The target is an AMP-binding protein from Xenorhabdus bovienii.

Target sequence: QASPLSARDRVLQFTAVAFDTAVSEIFPTLAAGATLILRPTHLHIPDTEFNAFLQEQRITVLDVPTAFWHLWVQELAAGRCSFSRYLRTVTV

Starting binder: MSKITYFRKFKMKYKDKNGKEKEFEINLEKTKDADSSFKDEEKNIAINVVPLTKDPKERKEIYEDIIDIPLEKFIKIIEKEIKKLN

Backbone model:
């Protein structure tokens, strides 16, 4: 069972749509006192740059689309990347 | 190793359902890699909300209130302030 969000969390907003359509996605983060990190639009695949971003920004939590997750698992299994040490929860 | 951080803070005041006046601060932060020296189009933006009260119970109440605030207006204010960050 995933731990609830707290003020120590840094949550990556994966969906890069207008804020008015993402309201229900961002307010739980803000209401927990956590920090919301907006995903740069070019970081849409689980490549080296994406994984470096997670470490650089100390992302602790993110929700990812299923297709993104499957690609990420392939990269991990191939040894081309590893999870950031800060990451505690990935929701698919 | 070094980063340049740009930030902006602004306050939101509101009245809760009982008419009590409350306030919180919105912190916006943008970080760019100073080692680059380039004009960098790739930026992270961080958003954080801090209740402006010393009372832990009121702090929790303010966080709970945020979910109920009319979201369209709240988001437009954040978007406007984000655009002011370099």
């Amino acid at each position: 069972q995933a731990s609830p969000l707290s003020a120590r969390d840094r949550v990556l907003q994966f969906t890069a749509v207008a804020f008015d359509t993402a309201v229900s996605e961002i307010f739980p983060t803000l209401a927990a006192g956590a920090t919301l990190i907006l995903r740069p639009t070019h970081l849409h695949i689980p490549d080296t740059e994406f994984n470096a971003f997670l470490q650089e920004q100390r992302i602790t939590v993110l929700d990812v689309p299923t297709a993104f997750w499957h690609l990420w698992v392939q990269e991990l299994a191939a040894g081309r990347c590893s999870f950031s040490r800060y990451l505690r929860t990935v929701t698919v | 190793m070094s980063k340049i951080t740009y930030f902006r803070k602004f306050k939101m005041k509101y009245k809760d359902k009982n008419g009590k006046e409350k306030e919180f601060e919105i912190n916006l932060e943008k970080t760019k890699d100073a080692d680059s020296s380039f004009k960098d189009e790739e930026k992270n933006i961080a958003i954080n909300v801090v209740p402006l009260t010393k009372d832990p119970k009121e702090r929790k109440e303010i966080y709970e209130d945020i979910i109920d605030i009319p979201l369209e207006k709240f988001i437009k204010i954040i978007e406007k302030e984000i655009k002011k960050l370099n």

Every structure and effect described here comes from a predictive model, and nobody has measured binding.

We begin with I66V and L71F, in the binder's first and second helices. Ile66 grazes the target's Phe27, while Leu71 rests against its Val23 and Phe27. The calculation disfavors this mutant and cannot place it reliably on the target. Shortening one side chain while enlarging the other may spoil the fit around Phe27.

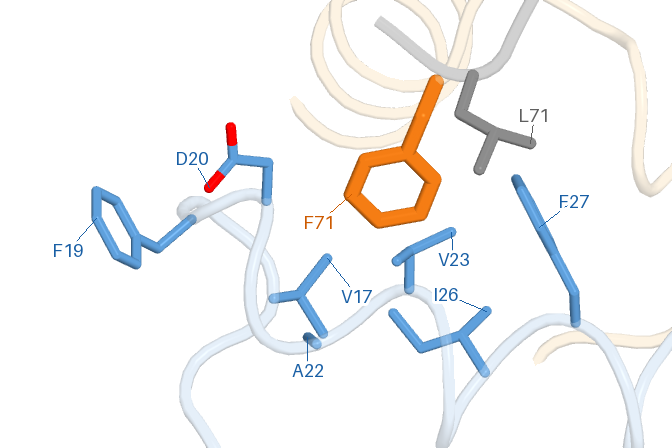
L71F near target Val23 and Phe27, with the old side chain gray, the new one orange and target residues blue. Dashes in these pictures mark polar contacts in a single prediction; only those that persist from model to model count as bonds in the text.

Next come F74P and E79M, both in the second helix. Phe74 lies against the target's Phe27 and Leu30, and Glu79 hydrogen bonds to the backbone of its Phe19. Binding is predicted to weaken greatly, and no dependable pose emerges. Proline is the likelier culprit, since it removes an aromatic ring and tends to break helices.

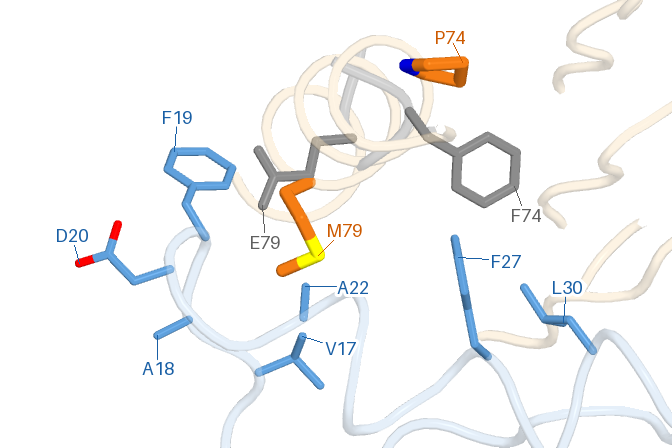
E79M and F74P, with target Phe19, Phe27 and Leu30.

Now take I67D, L71M and I82F. These helical residues touch, respectively, the target's Ala31, its Val23 and Phe27, and just the edge of its Leu38. The mutant is disfavored by the calculation, again with an uncertain pose. Pressing a charged aspartate against a nonpolar surface could be costly, though the mutations aren't separated.

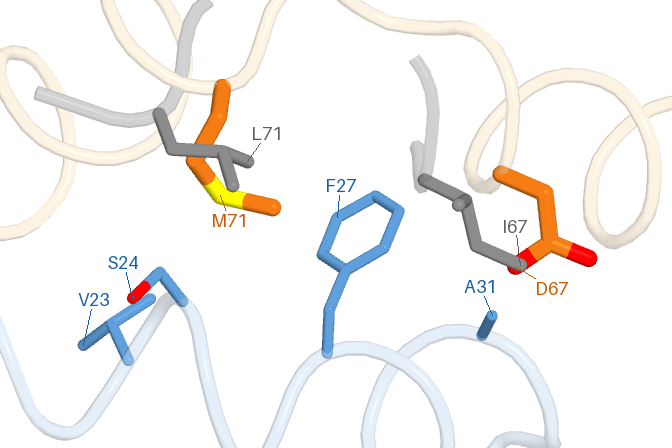
L71M and I67D, with target Val23, Phe27 and Ala31.

D40K changes a loop residue with no lasting target contact, and L71K replaces the leucine on the target's Val23 and Phe27. This pair is predicted to strengthen binding and becomes the parent sequence, on which the following mutants are built. Lys71 keeps those contacts, plausibly using its hydrocarbon stem while the charged tip reaches water. Lys40 finds no steady partner, but the binder's Ile47 and Ile78 now reach target Phe19, and its Ile66 meets target Ala31.

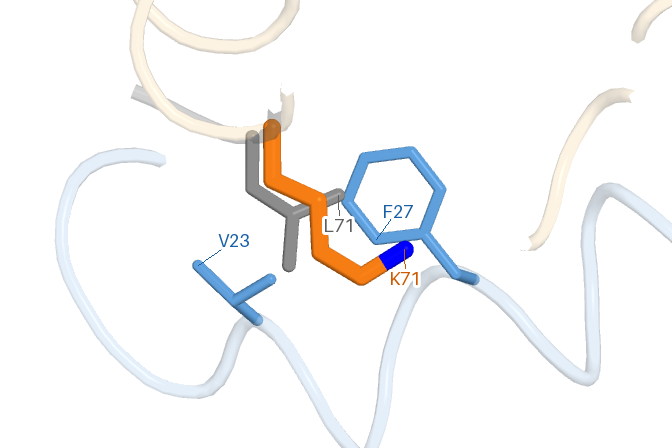
L71K beside target Val23 and Phe27.

K3A removes a first-strand lysine that forms a salt bridge with target Glu56, and I67L alters the helical residue on target Ala31. The calculation favors the mutant, so both mutations are kept. Ala3 makes no steady contact, whereas Leu67 spans the target's Ala31 and Phe27. Leucine suits helices and branches farther from the backbone, which may outweigh the lost salt bridge.

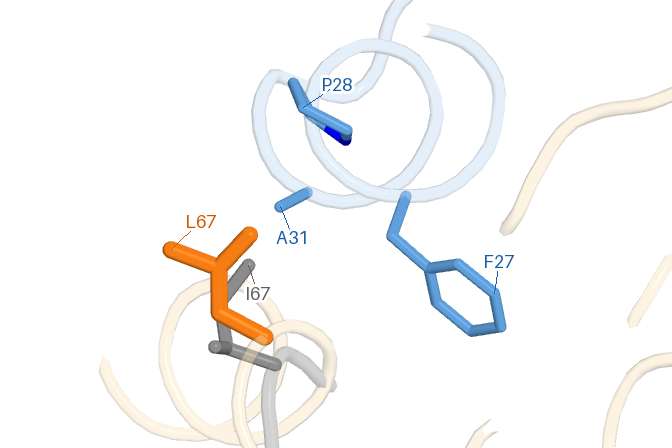
I67L with target Phe27, Pro28 and Ala31.

Consider A46S and Y63K. Ala46, in the third strand, skims the target's Thr35, Leu36 and Ile37, while Tyr63, in the first helix, covers its Ala31 and Gly33. A large weakening of binding is predicted. Ser46 meets target Ile37, Lys63 lies on target Ala31 and Ala32, and the binder's Ile66 leaves target Leu30. A flat ring probably covers these small residues better than a flexible, charged chain.

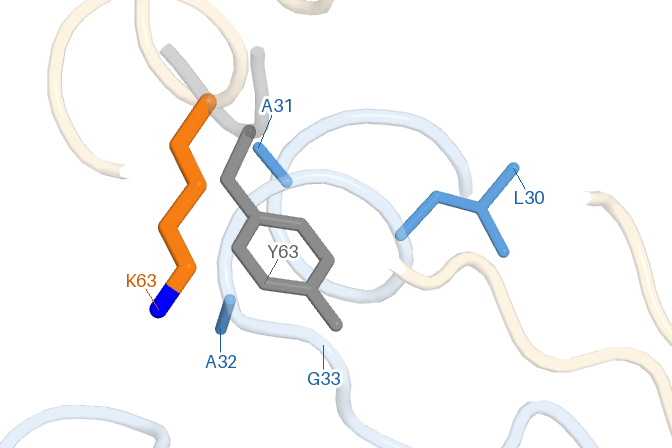
Y63K near target Ala31, Ala32 and Gly33.

With I45F and E72L, we change a third-strand residue joined to target Leu38 by packing and backbone hydrogen bonding, plus a helical glutamate with no regular partner. The calculation strongly disfavors them. Phe45 retains the old interactions and Leu72 brushes target Asp20, but the binder's Ile47 and Ile66 lose the target's Leu38 and Leu30, respectively. The larger ring may crowd its neighbors.

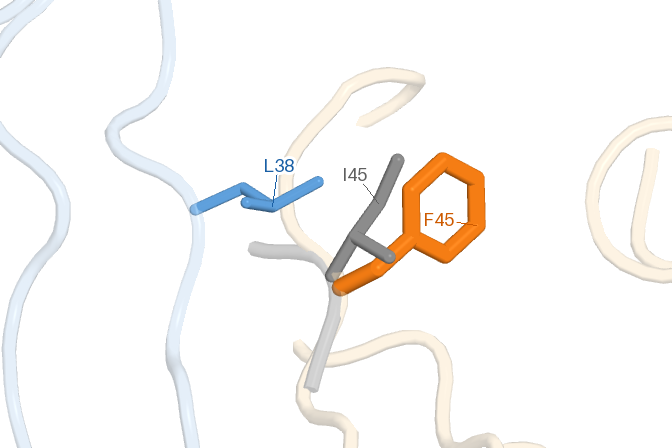
I45F beside target Leu38.

K43R replaces a strand residue lightly touching the target's Pro40 and Phe53, and I75K a helical residue nestled against its Phe19, Ala22 and Phe27. Together they are predicted to weaken binding. Arg43 only grazes Pro40, and Lys75 shifts to the target's Phe19, Asp20 and Val23. Giving up hydrophobic contact with Phe27 may be the cost.

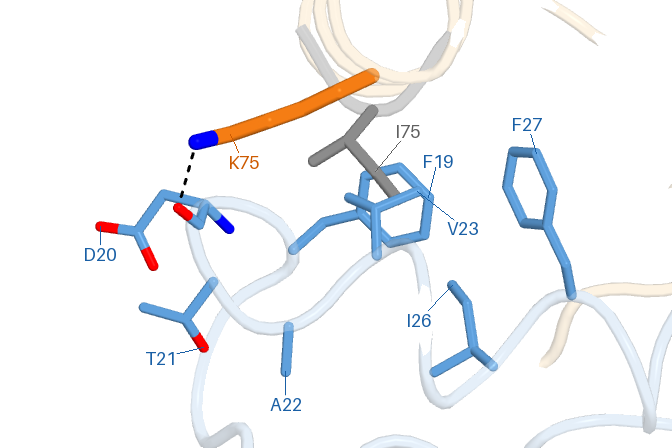
I75K among target Phe19, Asp20, Val23 and Phe27.

E42V, K43E and N44F sit side by side in the third strand. Glu42 skims the target's Pro40 and His42, Lys43 skims its Pro40 and Phe53, and Asn44 contacts its Phe53 and Gln57, hydrogen bonding to the latter. This mutant is favored by the calculation and becomes the parent sequence. Val42 settles on the target's Pro40, His42 and Phe53, and Phe44 on its Ile37, Pro40, Phe53 and Gln57, while Glu43 stays peripheral. The binder's Phe38 also gains target Thr48 and Ala52. This largely nonpolar patch seems to reward hydrophobic cover, even at the price of a hydrogen bond.

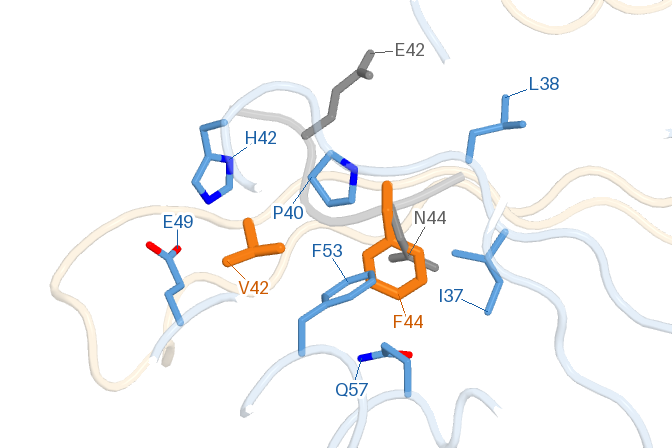
N44F and E42V, with target Ile37, Pro40, His42, Phe53 and Gln57.

We turn to F38N and E43N. The loop residue Phe38 leans on the target's Thr48, Glu49 and Ala52, while Glu43 hardly reaches its Pro40. Predicted binding weakens. Asn43 remains marginal, Asn38 has no stable contact, and the binder's Val42 slips off target Pro40. The large ring probably helps hold this loop against the target.

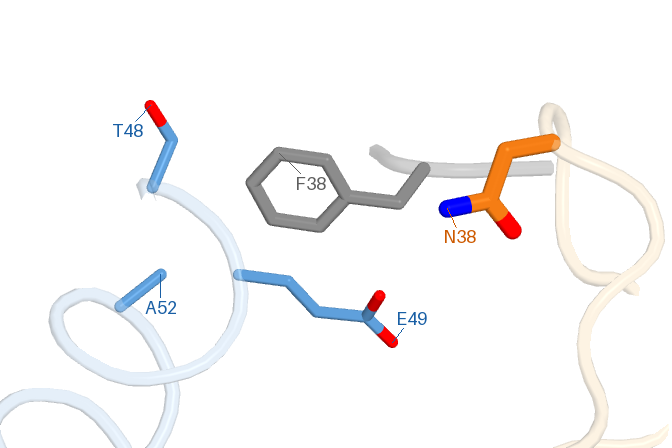
F38N near target Thr48, Glu49 and Ala52.

E41D shortens a loop residue that brushes target His42, and F44M replaces the ring on the target's Ile37, Pro40, Phe53 and Gln57. The calculation disfavors this combination. Asp41 loses touch, Met44 misses Pro40, and the binder's Phe38 and Val42 shed contacts too. The mutations may loosen the whole neighborhood.

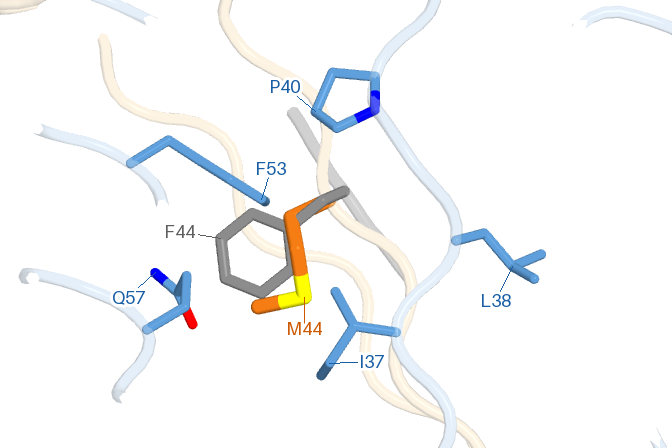
F44M with target Ile37, Pro40, Phe53 and Gln57.

I66A and I75N involve both helices, where Ile66 contacts the target's Phe27 and Ala31, and Ile75 its Phe19, Val23 and Phe27. The mutant is predicted to weaken binding substantially. Ala66 scarcely reaches Phe27, and Asn75 keeps only Phe19 and Val23. Both withdraw from the same target ring, suggesting that covering it matters.

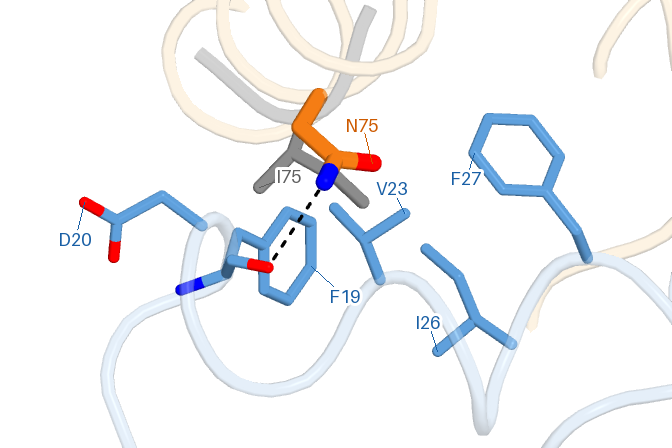
I75N near target Phe19, Val23 and Phe27.

Now pair N48T with I66T. Asn48, in the third strand, lightly touches the target's Leu30, Ala34 and Thr35, and Ile66 sits on its Phe27 and Ala31. These mutations are heavily disfavored by the calculation. Thr48 rests on target Thr35, but Thr66 only skims its old partners. Like valine and alanine before it, threonine may be too short at position 66.

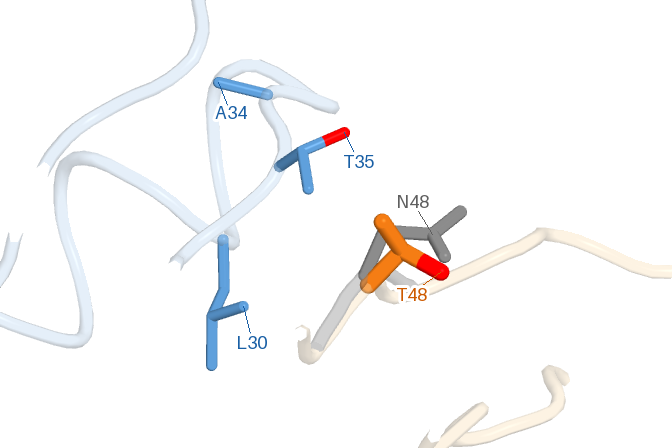
N48T with target Leu30, Ala34 and Thr35.

V42L and I47M both fall in the third strand. Val42 contacts the target's Pro40, His42 and Phe53, while Ile47 contacts its Leu36 and Leu38 and hydrogen bonds backbone to backbone with Leu36. The prediction is a sharp weakening of binding, with no trustworthy pose. Each mutation removes a beta-branched residue, the kind strands prefer, which may undermine pairing with the target.

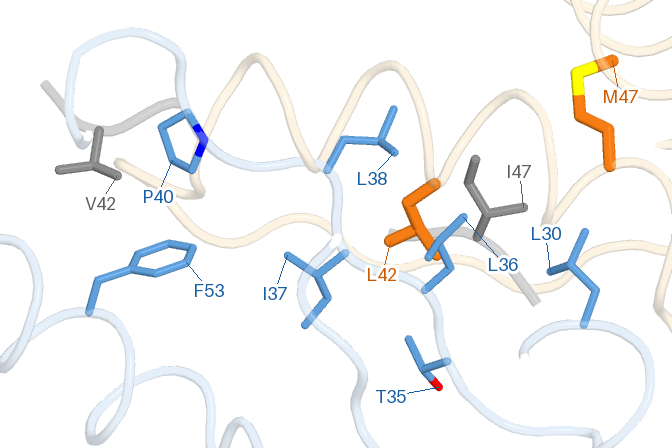
I47M and V42L laid onto the earlier design's pose, with target Leu36, Leu38, Pro40 and Phe53.

F44V revisits the ring on the target's Ile37, Pro40, Phe53 and Gln57, and E79Q neutralizes a residue touching its Phe19, near its like-charged Asp20. Predicted binding is essentially unchanged, and the parent sequence stays. Val44 keeps only Phe53 and Gln57, and Gln79 moves to target Val17. Valine's strand preference, or relief of repulsion, may offset the lost packing.

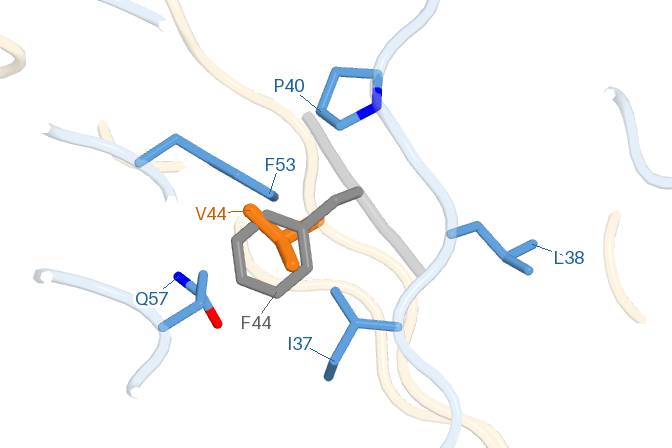
F44V with target Ile37, Pro40, Phe53 and Gln57.

D33I removes a second-strand negative charge near target Glu56, and F38Y adds a hydroxyl to the ring on the target's Thr48, Glu49 and Ala52. The pair is predicted to strengthen binding and is carried forward. Ile33 just grazes target Gln57. Tyr38 lies along the target's Glu49, Phe53 and Glu56, hydrogen bonding to Glu56 and the Phe53 backbone. The binder's Ser37 also bonds to Glu56, and its Lys39 backbone to Glu49, though its Asp35 now sits near Glu56. Hydrogen bond donors appear to suit this acidic helix.

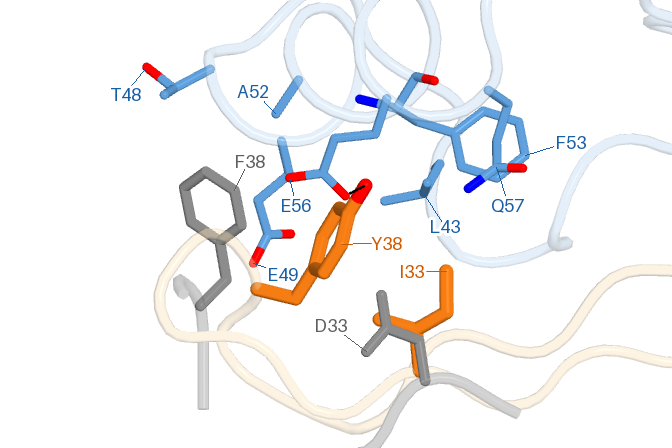
F38Y and D33I, with target Glu49, Phe53, Glu56 and Gln57.

Take F44W, A46D and Y63W together. Phe44 covers the target's Ile37, Pro40, Phe53 and Gln57, Ala46 skims its strand around Leu36, and Tyr63 covers its Ala31 and Gly33. The calculation disfavors the mutant. Both tryptophans keep the old contacts, and Asp46 gains target Thr35 and a salt bridge with target Arg10. However, the binder's Ser37 loses its bond to target Glu56, and its Tyr38 stops packing against target Phe53. Extra bulk may displace that loop.

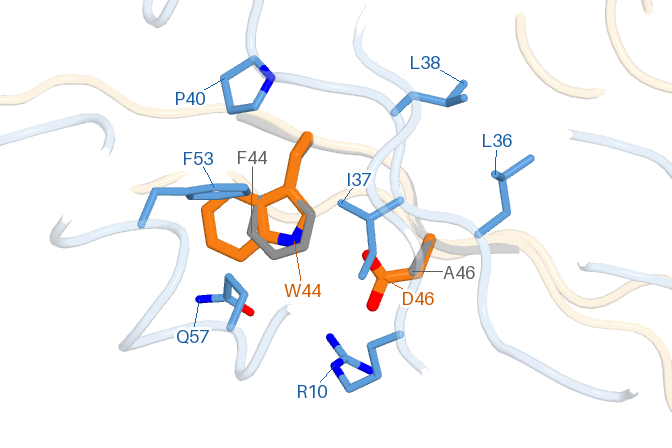
F44W and A46D, with target Arg10, Ile37, Pro40 and Phe53.

Y38H and I45F change the tyrosine bonded to the target's Phe53 and Glu56, and the isoleucine paired with its Leu38. Binding is predicted to weaken markedly. Phe45 preserves the pairing, but His38 holds no steady contact, and the binder's Ser37 and Lys39 lose their hydrogen bonds. Histidine may be too short to anchor the loop, although I45F also appeared in an earlier strongly disfavored mutant.

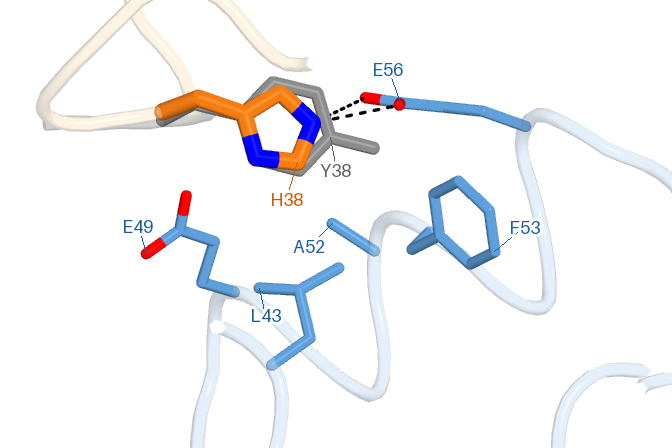
Y38H near target Glu49, Phe53 and Glu56.

The best design overall is therefore the parent sequence reached with D33I and F38Y, which also carries K3A, D40K, E42V, K43E, N44F, I67L and L71K. The calculation strongly favors it over the starting binder and models its interface with confidence.

Final binder: MSAITYFRKFKMKYKDKNGKEKEFEINLEKTKIADSSYKKEVEFIAINVVPLTKDPKERKEIYEDILDIPKEKFIKIIEKEIKKLN

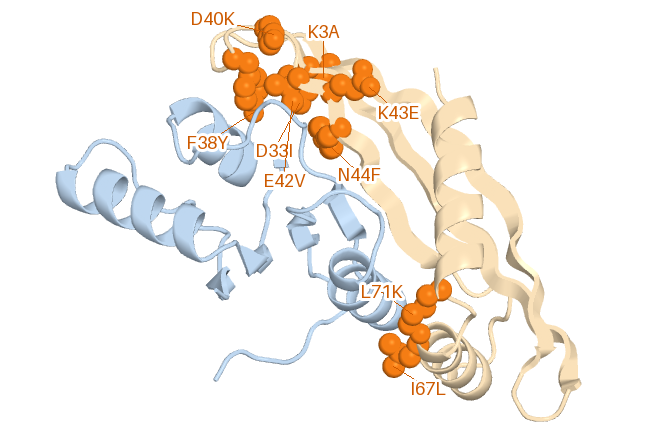
The final complex, with the target pale blue, the binder pale orange and side chains that differ from the start as orange spheres.

So what does this target want? The predictions favor a binder strand paired with the target's Leu36 and Leu38, with beta-branched isoleucines at binder positions 45 and 47. Beside them, binder Val42 and Phe44 cover the patch around target Pro40 and Phe53, although valine at 44 is tolerated alongside E79Q. The target's acidic helix, bearing Glu49 and Glu56, is best met by binder Tyr38, which both packs and hydrogen bonds, supported by the binder's Ser37 and Lys39.

Around the target's Phe27, Leu30 and Ala31, the predictions favor substantial hydrophobic side chains on the binder's helices: Tyr63, Ile66, Leu67, Phe74 and Ile75, with room for lysine at 71. They argue against smaller residues at binder positions 38 and 66, polar ones at 67 and 75, phenylalanine at 45 and proline at 74. Because the mutations always came in groups, each of these preferences remains an inference.